Side-chain substitutions in an antibody Fv designed against a TscA family antitoxin

The target was a type II toxin-antitoxin system antitoxin of the TscA family, from Mammaliicoccus.

Target sequence: MNGEERVILTEVVEILEAVVEDKRETYTLVTEFNGDKTFLKVDREKQLESSIEWAINHIEGNIDLGIKK

Starting heavy and light chains, each numbered sequentially from its first residue: VH: QVQLVQSGAEVKKPGSSVKVSCKASGGRRGSLILGWVRQAPGQGLEWVGSVRPALGKTNYARKFQGRVTITADKSSNIAYMELTSLRFEDTAVYYCARDPFVLNISSPSIYYVDMYVWGQGTTVTVSS VL: QSALTQPPSASGSPGQSVTISCTGTYNDKGELYFVSWYQQHAGKVPKLMIFENDSRASGVPDRFSGSKSGNTASLTVSGLQAEDEADYYCSSALGDETVTVFGGGTKLTVL

Here is the predicted structure of the unmutated complex.
């Protein structure tokens, strides 16, 4: 595992740990299209789901896992 | 239920340095962005900078660039803010604070949105 | 390059409403802040009141409310009480860099 891959995985772990710790009833998620940001109010279930999706995309987008899609 | 406990008050001479510590307890190891905020007597809140402890990645307010170093020891959950070349106007209460984050699901980024947990403050007095 | 402008003072009588503004200035057309509001009584640590523009922090009475329109955020304190006399600061977190900027603060006086 090279230094860049270690940085990516460290980021994922940091974010997932923060998500587990940050127990609220409502959250704000940001979506972005062509530099325009949209803010969504979501519950904890959606926050957890979105965090998992974010983590998968962050890993797959920056680390070659050798897995066919 | 994270708690932030800071080191004690400091009296320093102009031109010297100060290093303030901030210990986090009651939270998960390796979490979070720790920020530093100061408040001079009779003045408002002023952001100094922040660190992501897991990565050691820092951001500093332009005003402090070159004089401030923010570090974190993930194994002990202690963060430090060191300010060098002290001036009389650096006399202030220095706070560490911790925020949750906001996910950007369209790109791999995070946002720093509030300072939910604050340390008790460390008074730094610069006098000759 | 960002700054947050607040009026230096505001006042109201018990039972009335007061609104404190927080206006962002950018050298480009930024408008969507995550605005937080902090209350600070004299000699005390700041306390988070409102986060993410309009969400109340735990234990904050519902007479405190936040809103944002364009590049201006507002804190409204309704049913004003003597204990609301304090300094109020807005802040905004900017983008991916997790930079925080504070407004200059507003001293709220209860008459």

All structures were modelled, and every effect on binding was a computational judgement of the modelled interface rather than a measurement.

(1) Heavy P108L, in CDR-H3, was predicted to make the binder hold the target more tightly. Proline had rested against target His58, whereas leucine lay against Trp54 and Asn57 of the same helix. Heavy Tyr111 lost its contact with target Lys37. The broad ring of Trp54 probably offered a good surface for a longer nonpolar side chain. This variant became the incumbent, the best design so far.

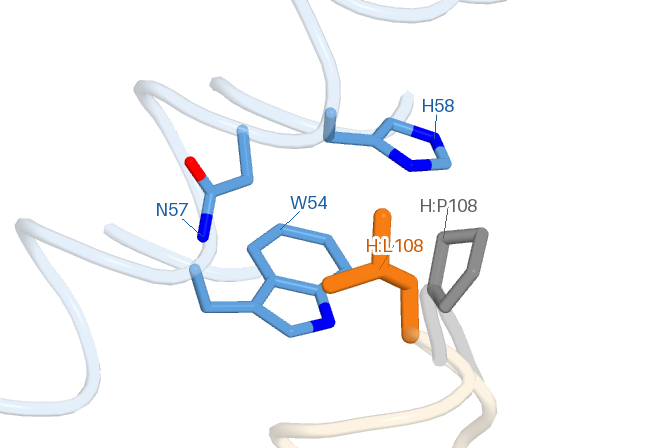
Heavy P108L beside target Trp54, Asn57 and His58, with the old side chain in gray, the new one in orange and target residues in blue. In every panel, a dashed line is a polar contact in that particular model; the text follows the consensus of the predictions, so the two can differ.

(2) The affinity of the heavy R98E variant was estimated to be lower than the incumbent's. This CDR-H3 arginine only grazed target Ala18 and Glu21, although it had formed a salt bridge with Glu21 in the starting design. Glutamate found no lasting partner, the binder moved, and heavy Ala54 lost its hydrogen bond to target Glu14. A negative charge plausibly suited this acidic helix poorly. Arginine was retained.

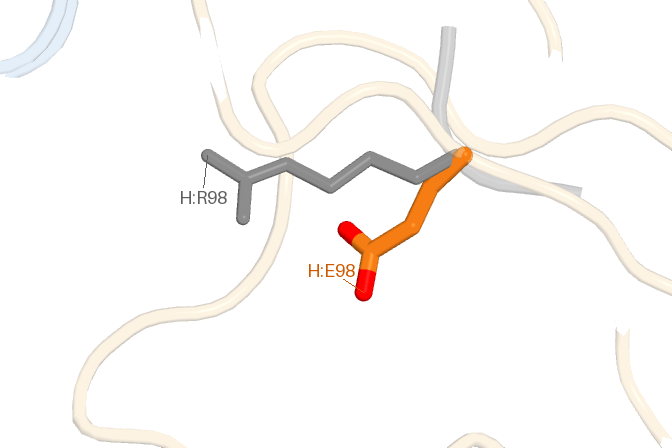
Heavy R98E, with the old binder laid onto the new pose and no target residue near enough to draw.

(3) The heavy R28Y variant, altered in CDR-H1, brought neither gain nor loss in predicted binding. Tyrosine preserved the arginine's contact with target Glu21, including a backbone hydrogen bond, and also reached Val20. Because a backbone bond can survive a change of side chain, the position may have depended little on its charge. The incumbent stood.

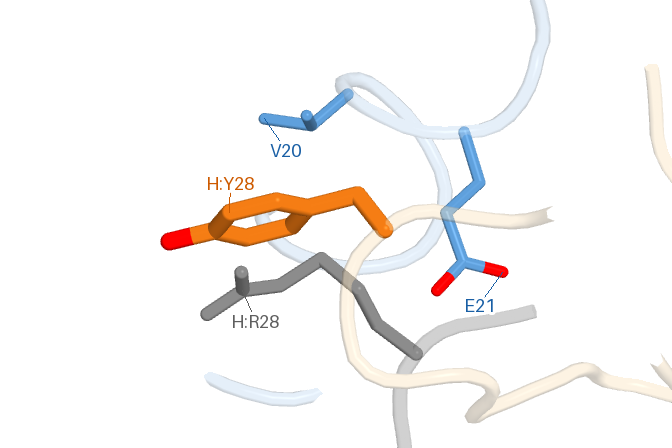
Heavy R28Y beside target Val20 and Glu21.

(4) Under heavy L103P, in CDR-H3, computed affinity went down. Leucine had lain against target Ser51 and Trp54 while its backbone hydrogen-bonded to that of Val30, in a target strand. Proline made none of these contacts and merely brushed Ile15, and the binder was repositioned. Its ring lacks an amide hydrogen and restricts the backbone, which probably hindered strand pairing while also removing leucine's reach. The substitution was discarded.

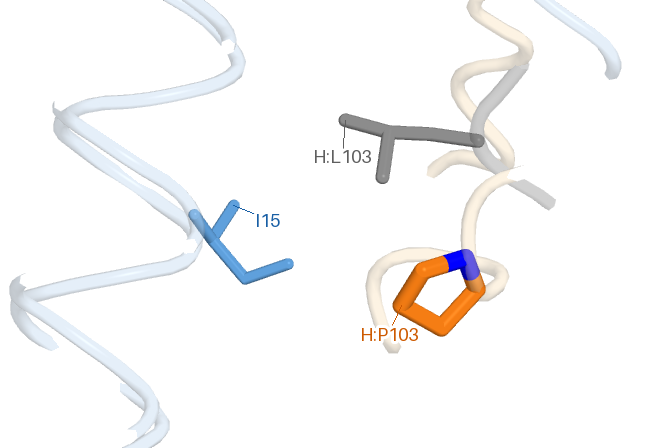
Heavy L103P near target Ile15, with the old binder laid onto the new pose.

(5) With heavy F101T, also in CDR-H3, modelled binding became worse. Phenylalanine had covered Ile15, Ala18 and Val19, a nonpolar patch on a target helix. Threonine instead touched the loop residue Asp22, the binder settled differently, and heavy Val102 parted from target Thr28. A partly polar side chain was presumably a poor cover for the patch. The incumbent was unchanged.

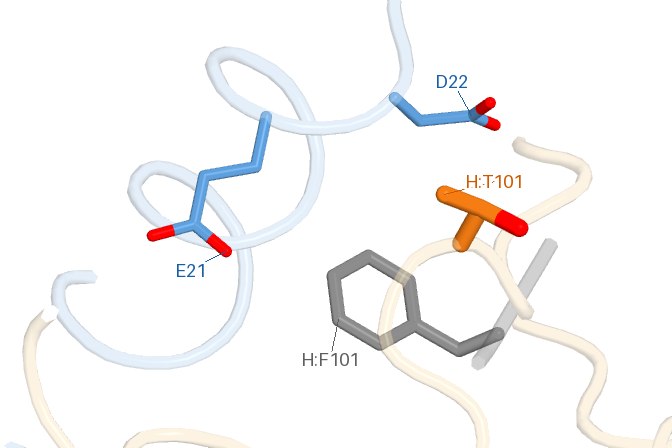
Heavy F101T near target Glu21 and Asp22, with the old binder laid onto the new pose.

(6) Heavy R98Y was read from the model as a probable loss in affinity. Tyrosine did not maintain even the arginine's faint contacts with target Ala18 and Glu21. The binder again moved, separating heavy Phe101 from target Ala18. Since neutral and acidic replacements had both fared worse, the positive charge near Glu21 may have mattered more than its sparse contacts suggested. Arginine stayed.

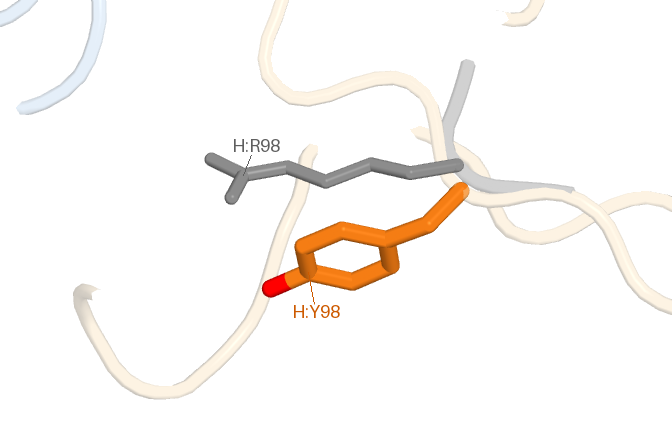
Heavy R98Y, with the old binder laid onto the new pose and no target residue within drawing range.

(7) Heavy S107T, in CDR-H3, was predicted to make the binder grip the target far more tightly. Serine had scarcely reached target Glu32, whereas threonine sat against it. Heavy Ile105 gained contact with target Leu29, heavy Leu103 exchanged target Ser51 for Ser50, and heavy Tyr111 eased away from target Val30. The added methyl group and β-branching may have steadied the loop along the target strand, although these modest changes did not fully explain so large an effect. The variant, now carrying heavy S107T/P108L, became the incumbent.

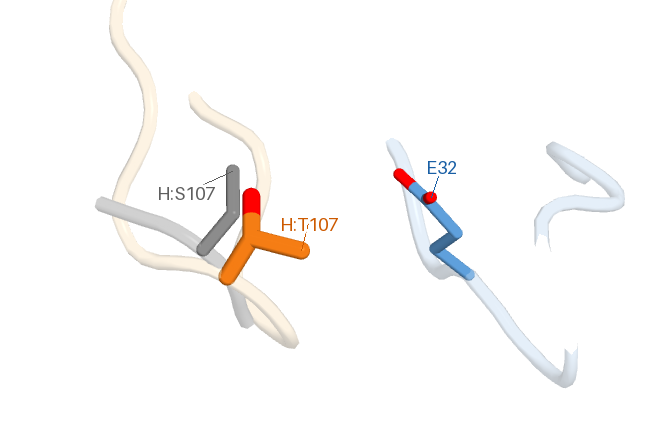
Heavy S107T beside target Glu32.

(8) The affinity of the heavy L103S variant was estimated to be far below the incumbent's. Leucine had bridged target Leu29, Ser50 and Trp54 and paired with the Val30 backbone. Serine kept none of this, and the binder changed position. Unlike proline, serine has an ordinary backbone, so the result suggested that leucine's nonpolar bulk was itself needed to seat this segment. Leucine was kept.

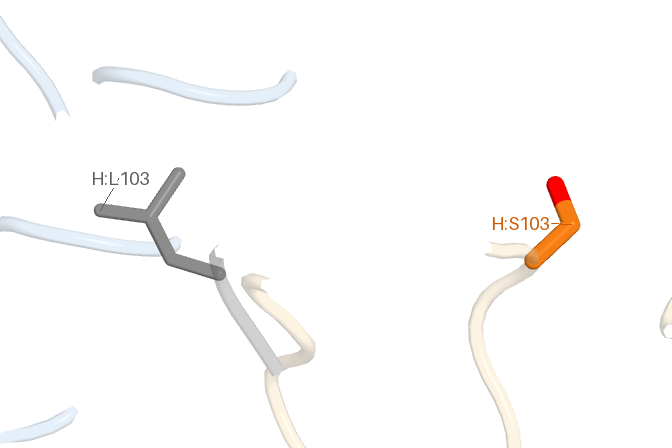
Heavy L103S, with the old binder laid onto the new pose and no target residue close enough to show.

(9) The heavy Y111R variant, altered in CDR-H3, was computed to bind much more weakly. Tyrosine had lightly touched target Val30, Glu32 and Lys37. Arginine placed a positive charge close to Lys37, and the salt bridge between that lysine and light Glu97 disappeared. Repulsion, together with the loss of this pair, was the likely cause. The variant was dropped.

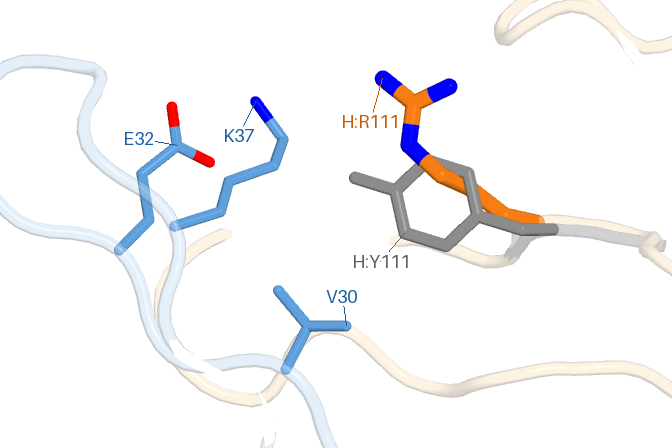
Heavy Y111R beside target Val30, Glu32 and Lys37.

(10) Under heavy Y111S, predicted affinity held steady. Serine gave up the tyrosine's marginal contacts, and heavy Thr107 no longer rested against target Glu32. The aromatic ring therefore appeared to contribute little, which supported attributing the arginine result to what it introduced rather than what it removed. With no gain, the incumbent remained.

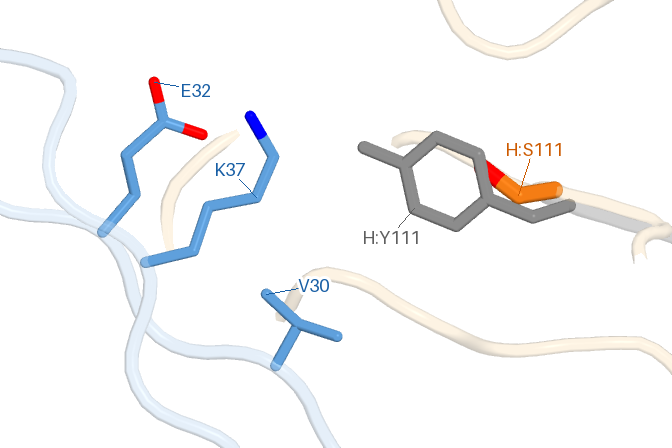
Heavy Y111S beside target Val30, Glu32 and Lys37.

(11) In the case of heavy F101H, modelled binding deteriorated sharply. Histidine held none of the phenylalanine's contacts with target Ile15, Ala18 and Val19. The binder was displaced, and the backbone bond between heavy Leu103 and target Val30 broke. An aromatic ring was apparently not sufficient; as with threonine, polarity seemed to be the liability. Histidine was not adopted.

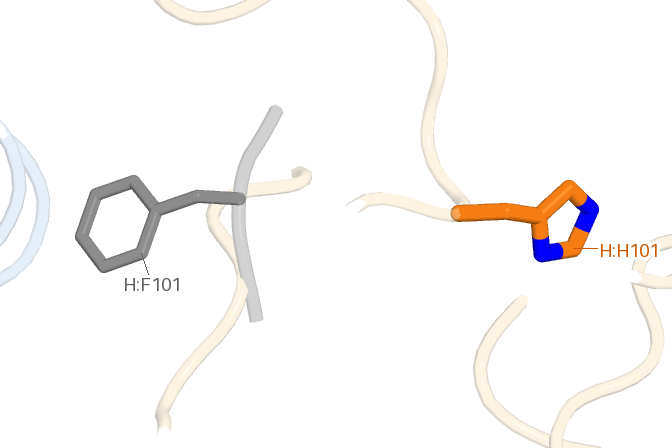
Heavy F101H, with the old binder laid onto the new pose and no target residue near enough to include.

(12) Heavy I33R, in CDR-H1, was judged by the model to make probably no real difference to affinity. Isoleucine had leaned on target Glu14, while arginine only skimmed Glu14 and Ala18. No salt bridge formed, so placing a positive charge near the acidic helix did not seem to be enough in itself. The incumbent kept its isoleucine.

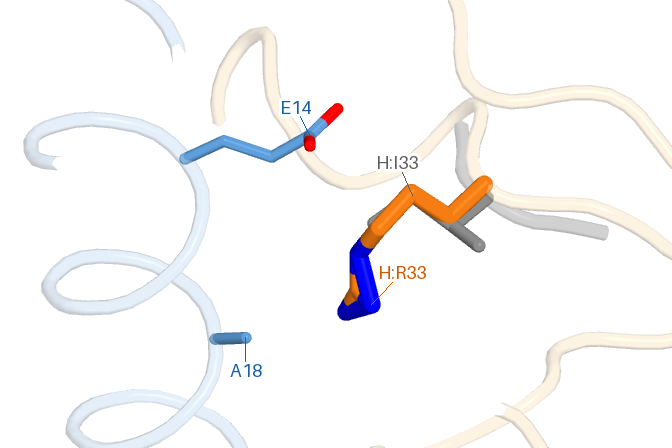
Heavy I33R beside target Glu14 and Ala18.

(13) Heavy L108M was predicted to loosen the binder's hold on the target. Methionine reproduced the leucine's contacts with target Trp54 and Asn57, including a backbone hydrogen bond to Trp54, so the local contacts did not explain the decline. Elsewhere, among other small rearrangements, heavy Ile105 left target Leu29. The more flexible, unbranched side chain may have braced the loop less well. Leucine was retained.

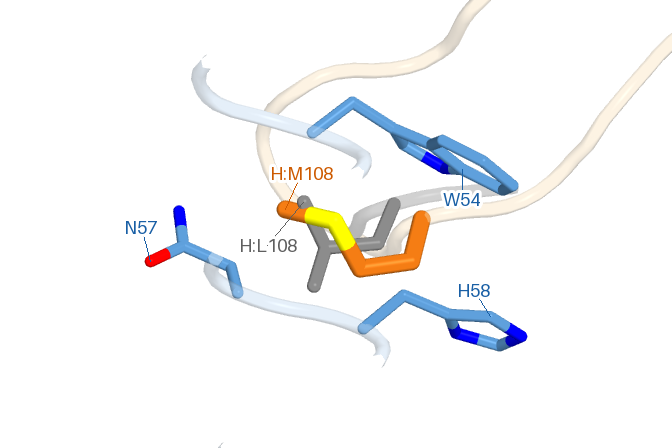
Heavy L108M beside target Trp54, Asn57 and His58.

(14) The affinity of the heavy N104Q variant was estimated to be much lower than the incumbent's. This CDR-H3 asparagine had lain against target Val30 and hydrogen-bonded to Glu32. Glutamine kept the Val30 contact but lost the bond, and heavy Ile33 and Ala54 lost their contacts on the helix bearing target Glu14. The extra methylene probably carried the amide out of register with Glu32. The substitution was rejected.

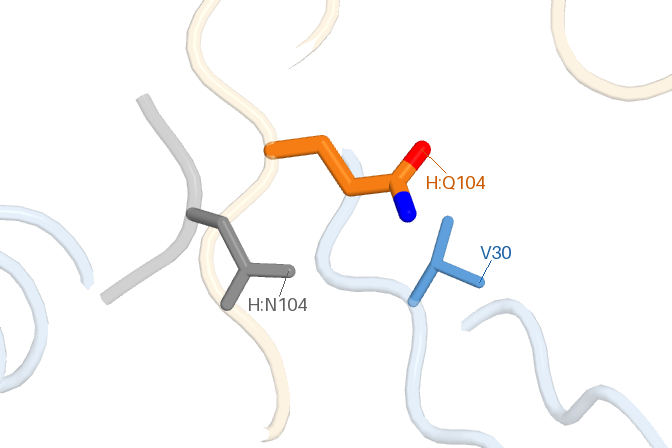
Heavy N104Q near target Val30, with the old binder laid onto the new pose.

(15) The heavy Y111D variant was computed to bind less well. Aspartate replaced the tyrosine's faint contacts with a salt bridge to target Lys37. However, heavy Ile33 and Ala54 lost contacts around target Thr10 and Glu14, while heavy Leu32 moved onto that helix. Lys37 already had a partner in light Glu97, and another acid near target Glu32 may have cost more than it returned. Neither charge had matched neutral tyrosine or serine here, and the incumbent stood.

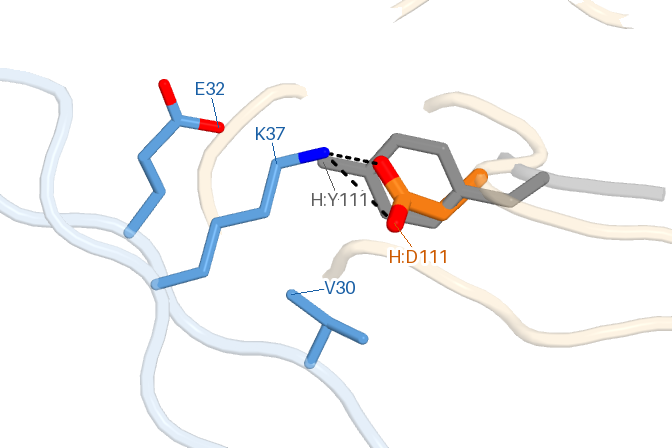
Heavy Y111D beside target Val30, Glu32 and Lys37.

(16) Under heavy F101P, predicted affinity went up. Proline kept the contacts with target Ile15 and Ala18 but relinquished Val19. Heavy Arg52 gained a salt bridge with target Glu14 and heavy Pro100 met target Asp22, while light Phe51 left target Arg24. Unlike threonine and histidine, proline offered a wholly nonpolar side chain, and beside heavy Pro100 it may also have stiffened the loop in a suitable shape. This variant became the incumbent.

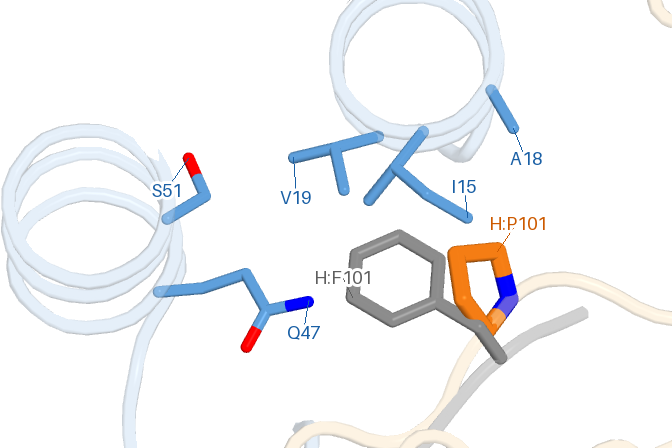
Heavy F101P among target Ile15, Ala18, Val19, Gln47 and Ser51.

The best design overall carried heavy F101P/S107T/P108L with an unchanged light chain. It was predicted to bind far better than the starting design, and its interface was modelled with confidence.

Final sequences: VH: QVQLVQSGAEVKKPGSSVKVSCKASGGRRGSLILGWVRQAPGQGLEWVGSVRPALGKTNYARKFQGRVTITADKSSNIAYMELTSLRFEDTAVYYCARDPPVLNISTLSIYYVDMYVWGQGTTVTVSS VL: QSALTQPPSASGSPGQSVTISCTGTYNDKGELYFVSWYQQHAGKVPKLMIFENDSRASGVPDRFSGSKSGNTASLTVSGLQAEDEADYYCSSALGDETVTVFGGGTKLTVL

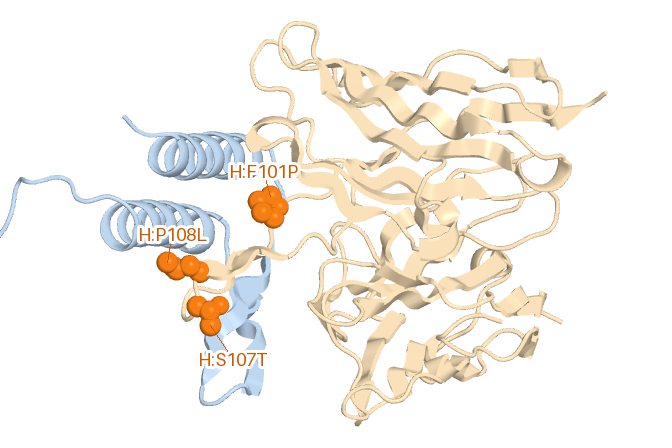
The whole final complex, with the target in pale blue, the binder in pale orange and side chains that differ from the start as orange spheres.

Taken together, the predictions favored an interface carried by CDR-H3, with the backbones of heavy Leu103 and Ile105 paired to target Val30. They favored a nonpolar residue at heavy 101 over target Ile15 and Ala18, where proline surpassed phenylalanine, and leucines at heavy 103 and 108 against target Trp54. Near target Glu32, they preferred asparagine at heavy 104 and threonine at heavy 107. Around this core, the final model matched the target's acidic helix with heavy Arg52, Lys74 and Arg98, and target Arg24, Lys37 and Lys41 with heavy Asp114, light Glu97 and light Asp54, respectively; of these binder residues, only Arg98 was varied. Heavy 28 and 33 tolerated the replacements tried. The predictions argued against polar residues at heavy 101, serine or proline at 103, a longer amide at 104, methionine at 108, removal of the arginine at 98, and either charge at 111, especially a positive one beside target Lys37.